# A minibinder against an Amycolatopsis RidA family protein

The site on this RidA family protein from Amycolatopsis posed a mixed chemical problem: a strand edge offering backbone hydrogen bonds lay beside a helix carrying both acidic and basic side chains. A 91-residue minibinder had to accommodate these and the nonpolar surface between them.

Target sequence: MTAFLTDDPAAADRFGLSGAAIAGGYVFAGGMALDMDTFGRLPGTDTVAAETRVVLDQIRDVVEGASGAPSGVLKATCYVSAAEHIPEMLAAFDEYFAGGPLPIRSVAVVGIAGACRVEIDVIATAGAN

Starting binder: MDRVKFFILRDDESVSAKVRFSSEELAERLFEALEKYVDENFGGLGGLVSITLSENNGLFFIEVSFKREARSYAYEAFRRAKLLVRELLSQ

Predicted complex (target, then binder):
Amino acid sequence: MTAFLTDDPAAADRFGLSGAAIAGGYVFAGGMALDMDTFGRLPGTDTVAAETRVVLDQIRDVVEGASGAPSGVLKATCYVSAAEHIPEMLAAFDEYFAGGPLPIRSVAVVGIAGACRVEIDVIATAGAN
Amino acid sequence: MDRVKFFILRDDESVSAKVRFSSEELAERLFEALEKYVDENFGGLGGLVSITLSENNGLFFIEVSFKREARSYAYEAFRRAKLLVRELLSQ
């Protein structure tokens, strides 16, 4: 069974994309602190650390919507817009997942949409019905 | 304060609205209100509409689902679900 989930139906309709996909007992989700009206960053993202927490909160919401949990995140692919952002992003990431097993993690330096500095994709376990 | 969140979920058989609560009491109250609303407005659809209450990882979920054949009714129901959530939170 494959399903698609969004916590922002208006944005999903406008941009033709989903917040998460659910298949085979897994959730595939991503986050980016993009303001879709300005193509800048969302409020509360002045620092790379703050931006990372906003991104991870977006991911947590859709993972929980898929009946998963943050502790069920298995793999995170992290993108940063510049190499100097890596230490601050990783510190915020580690703090976010403190107290549990850390996901498998990859980091890449790439161009990111808008004024965003951080984008993260995850694979997590989904909950059973 | 409750961590309420509203989702739309779609698969190849159905479209659903799903509401997450941290409070079992609020979830049960939404379930009762939605069940009444669904019975009153969509009772003729029979098994083409369903509503469930579930728990996972200490969070509570209400899901109202319309089979693909009945999805033209779904978005009005989802709008109603959103309004009922607002009413519950204002109490």

All structures and shifts in binding were computed from modelled interfaces, not measured. Each design was made from the running best and compared with it. Changes always refer to binder residues.

## 1. R3M + I8F + E13L + R20E

Binder R3 and R20 formed salt bridges with target E64, and R20 also with D61. On the first strand, I8 paired with the backbone of target T6 and packed against P9, while loop residue E13 grazed M1. Predicted binding fell sharply, and no reliable pose emerged. Removing two arginines and adding an acid opposite acidic residues was a plausible cause.

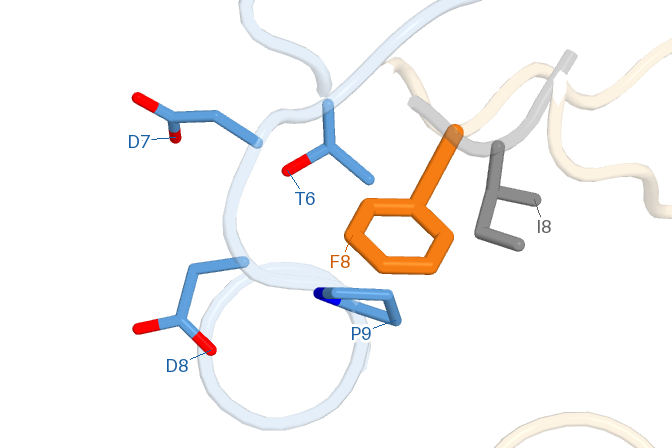
I8F beside target T6, D7, D8 and P9, with the old side chain gray, the new one orange and target residues blue. In every panel, a dashed line is a polar contact in that particular model; only those that persist from model to model count as bonds in the text.

## 2. F61M

Binder F61, on the fourth strand, only brushed target E64 and G65. The change was computed to be highly unfavorable, leaving the pose uncertain. Such light contacts did not explain the loss, though a rigid ring may have suited this position better than a flexible chain.

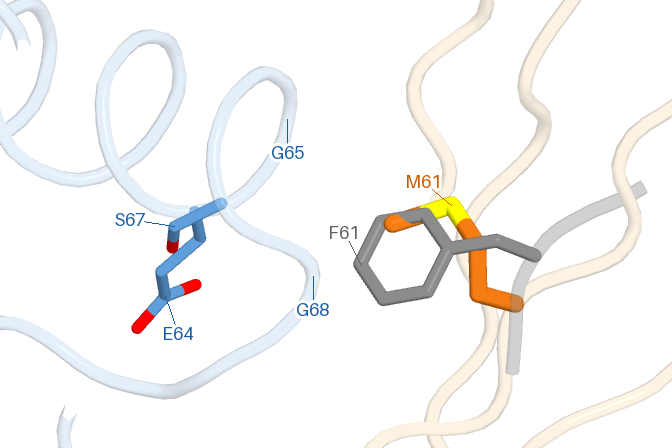
F61M near target E64, G65, S67 and G68.

## 3. R10Y + E63Q

Binder R10 made a backbone hydrogen bond with target F4; E63, on the fourth strand, had no lasting contact. The pair was predicted to improve binding and became the running best. Y10 kept the bond and also packed against F4, while Q63 stayed off the target. Binder F7 gained contacts with target T6 and V62, and binder F78 with P9. Extra nonpolar packing probably helped, although neither change was tested alone.

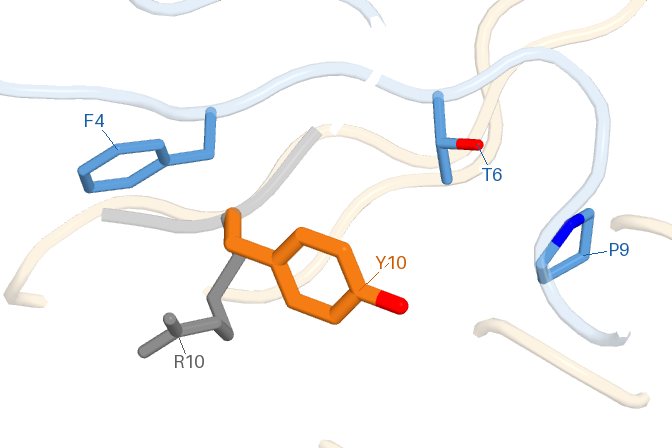
R10Y with target F4, T6 and P9.

## 4. K5R + L59N

Binder K5, on the first strand, formed salt bridges with target D7 and D61, and L59, on the fourth, rested on E64. Computed binding went down steeply, with no dependable pose. Arginine preserved the charge and asparagine gave up some nonpolar surface, but the cause remained unclear.

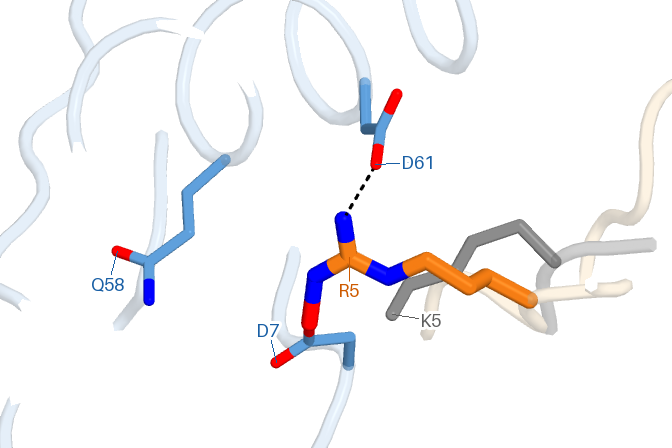
K5R near target D7, Q58 and D61.

## 5. K5R + K18R + L59N + S72Y

The previous pair returned with two additions. Binder K18, on the second strand, hydrogen-bonded to target S67 and the G65 backbone; S72, in the second helix, had no persistent contact. This design was predicted to bind better, and all four changes were kept.

R5 bridged to target D61 but no longer D7, R18 retained only the G65 bond, N59 skimmed E64 and G68, and Y72 made no stable contact. Binder R3 gained a salt bridge to D61 as R20 lost one. K18R, S72Y or both apparently altered the effect of the other pair, in a way the contacts did not explain.

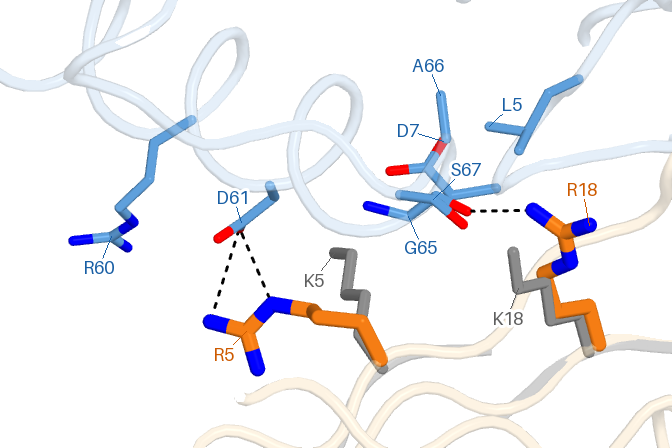
K5R and K18R among target L5, D7, R60, D61, G65, A66 and S67.

## 6. R5Y + L9N

Binder R5 paired with target D61, and L9, on the same strand, packed against A3 and L5. The changes were predicted to impair binding severely, and the binder could not be placed reliably. Losing a salt bridge and putting an amide against nonpolar residues could each have contributed.

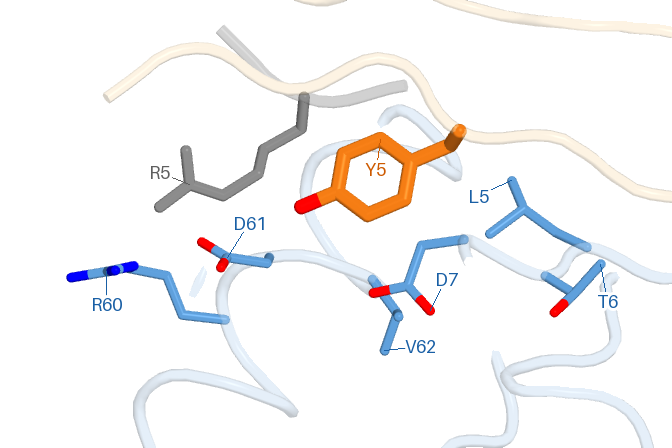
R5Y, laid onto the earlier design's pose, with target L5, T6, D7, R60, D61 and V62.

## 7. R3H + F31Y

Loop residue R3 bridged to target D61 and E64 while lying against the like-charged R60. Binder F31, in the first helix, had no regular contact. Computed binding went down. Neither new residue engaged the target, and histidine, shorter and mostly neutral, probably could not replace arginine's salt bridges.

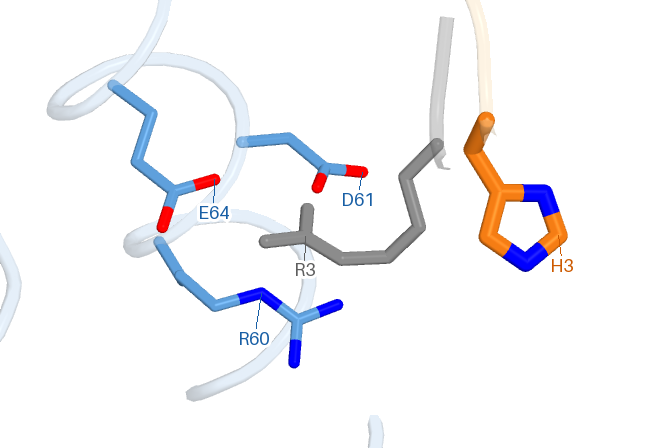
R3H opposite target R60, D61 and E64.

## 8. F61H + F78W

Binder F61 by then packed on target G65 and S67, and F78, in the second helix, on P9. The pair was computed to be favorable and was carried forward. H61 preserved the packing and added hydrogen bonds to target S67 and the E64 backbone, while W78 stayed on P9. A polar ring seemed well matched to the end of the target helix, though the larger tryptophan may have shared the credit.

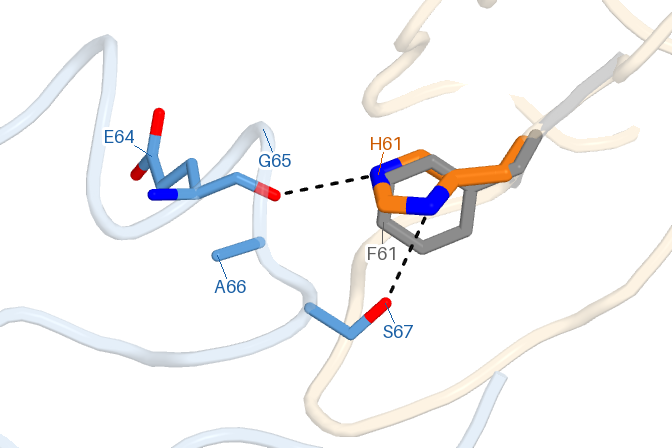
F61H against target E64, G65, A66 and S67.

## 9. R3K + R18L

Binder R3 lay against target R60 and bridged to E64; R18 hydrogen-bonded to the G65 backbone. The design was predicted to bind much worse. K3 hardly reached target D61, L18 merely grazed L5 and G65, and binder R20 traded its E64 salt bridge for a bond to G65. Charge alone seemed insufficient at position 3, and leucine's side chain could not donate a hydrogen bond.

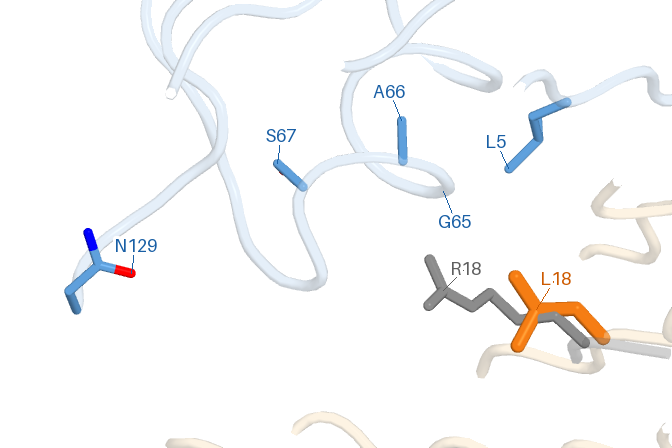
R18L near target L5, G65, A66, S67 and N129.

## 10. Y10E + E55V

Binder Y10 paired with the backbone of target F4; E55, on the third strand, had no sustained contact. Together the changes were predicted to impair binding. E10 kept the backbone bond and V55 stayed off the target, so the contacts explained little. Glutamate may have been a poorer neighbor for F4 than an aromatic ring.

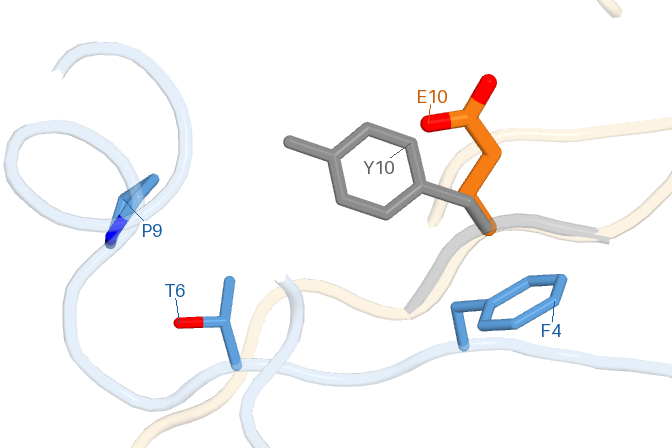
Y10E with target F4, T6 and P9.

## 11. R3L + F6H

Binder R3 held its salt bridge to target E64, while F6, on the first strand, lightly touched T6 and D7. Computed binding dropped steeply, and no credible pose remained. Leucine could not supply the salt bridge, and histidine may also have unsettled the strand.

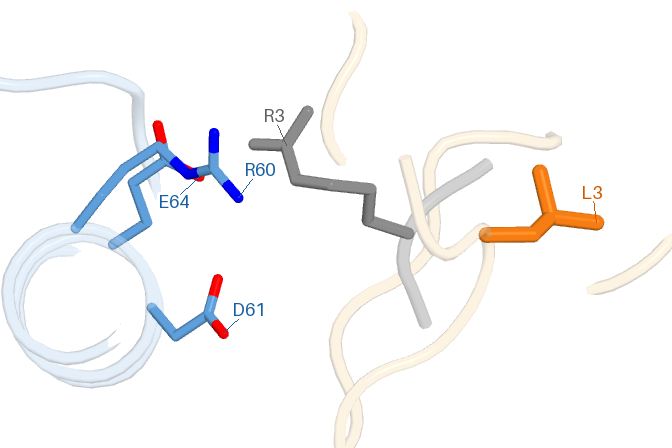
R3L facing target R60, D61 and E64.

## 12. R5Y + L9H + D11E + Y75E

Binder R5 bridged to target D61, L9 packed on A3 and L5, loop residue D11 touched A3, and Y75, in the second helix, grazed P9. The set was computed to be strongly unfavorable and yielded no trustworthy pose. As in design 6, position 5 lost its charge and position 9 turned polar, a likely shared cause.

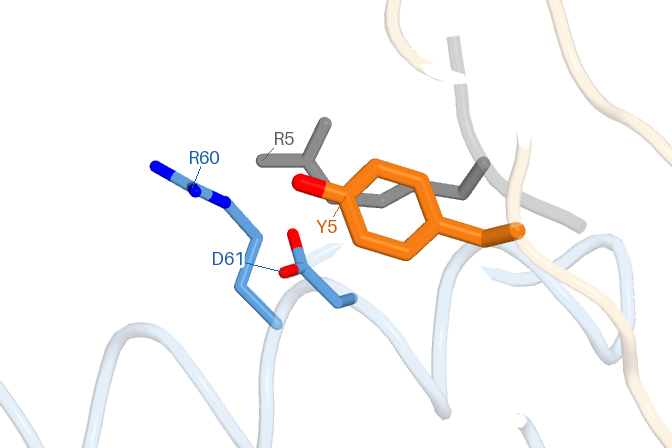
R5Y, laid onto the earlier design's pose, beside target R60 and D61.

## 13. L9Q

Binder L9 lay against target A3 and L5. With this single change, computed binding went down. Q9 kept the A3 contact but lost L5, and binder H61 lost its hydrogen bond to target S67. This nonpolar patch probably preferred leucine to an amide.

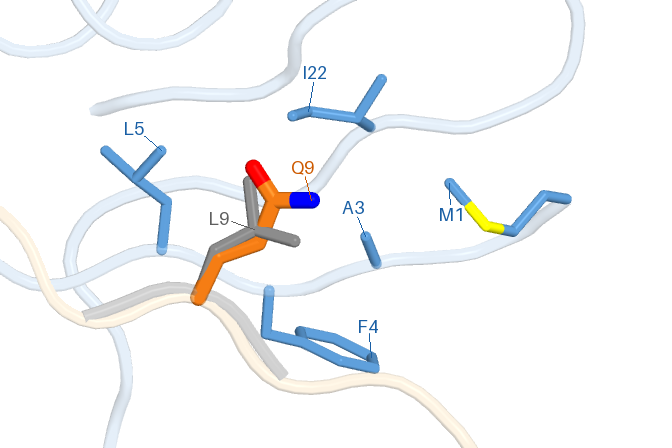
L9Q among target M1, A3, F4, L5 and I22.

## 14. D11F

Binder D11, just past the first strand, touched target A3. The change was predicted to improve binding and was retained. F11 packed against both M1 and A3, binder Y10 regained its packing on F4, and binder R18 added a hydrogen bond to N129. A ring likely covered the target's nonpolar N-terminal residues better than a carboxylate.

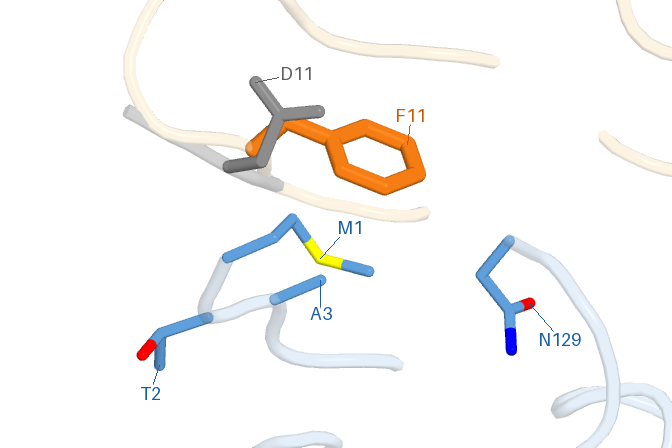
D11F with target M1, T2, A3 and N129.

## 15. R5F + F7R

Binder R5 paired with target D61, and F7 packed across L5, D7, D61, V62 and G65. Exchanging them was predicted to impair binding greatly, leaving no well-defined pose. Composition was unchanged, so placement apparently mattered: the swap probably broke a salt bridge and pushed a charge into the central packing.

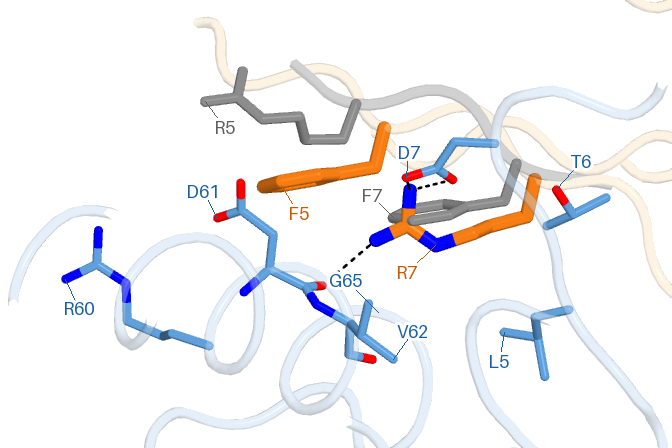
F7R and R5F with target L5, T6, D7, R60, D61, V62 and G65.

## 16. L9F + W78Y

Binder L9 packed on target L5, and W78 on P9. This design was predicted to bind far worse. F9 kept L5 and reached A66, and Y78 kept P9 and bonded to the D7 backbone, but binder F7 lost target V62. The added contacts did not account for the outcome; phenylalanine's bulk may have disturbed the neighboring packing.

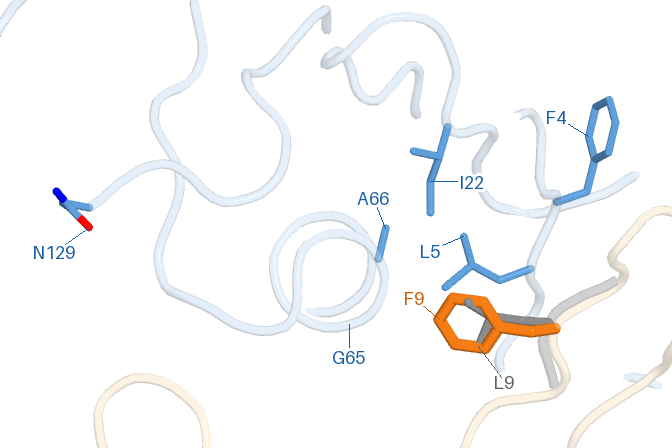
L9F among target F4, L5, I22, G65, A66 and N129.

## What the predictions favored

Design 14 was the overall best, with a confidently modelled interface and far better predicted binding than the start. It carried K5R + R10Y + D11F + K18R + L59N + F61H + E63Q + S72Y + F78W.

Final binder: MDRVRFFILYFDESVSARVRFSSEELAERLFEALEKYVDENFGGLGGLVSITLSENNGNFHIQVSFKREARYYAYEAWRRAKLLVRELLSQ

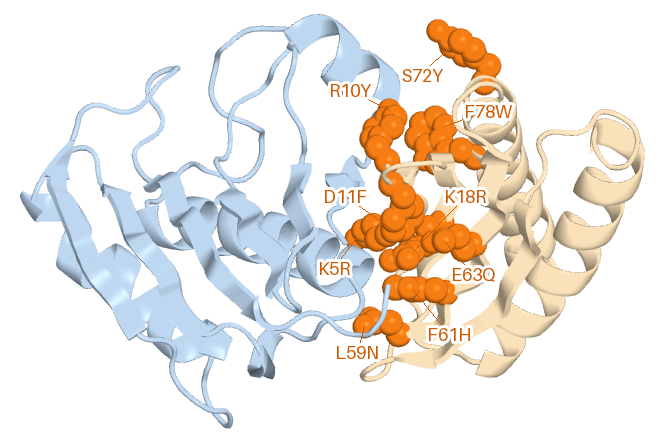
The final complex, with the target pale blue, the binder pale orange and side chains differing from the start as orange spheres.

The predictions favored a binder strand paired through positions 8 and 10 with target T6 and F4. Nonpolar side chains surrounded that pairing: binder F7 between the target's strand and helix, L9 on target L5, Y10 on F4, F11 on M1 and A3, and I8, Y75 and W78 on P9.

Along the target helix, they favored arginines at binder positions 3, 5 and 20 facing D61 and E64. Hydrogen-bonding side chains at 18, 59 and 61 met the helix end and the following loop.

The changes to avoid were methionine at 61 and glutamine at 9, each computed to be unfavorable alone. Replacing R3, placing an aromatic at 5, a charge at 7 or 10, leucine at 18, an acid at 20, or other polar or bulkier residues at 9 also accompanied worse predicted binding, but only in combinations, so individual blame remained uncertain.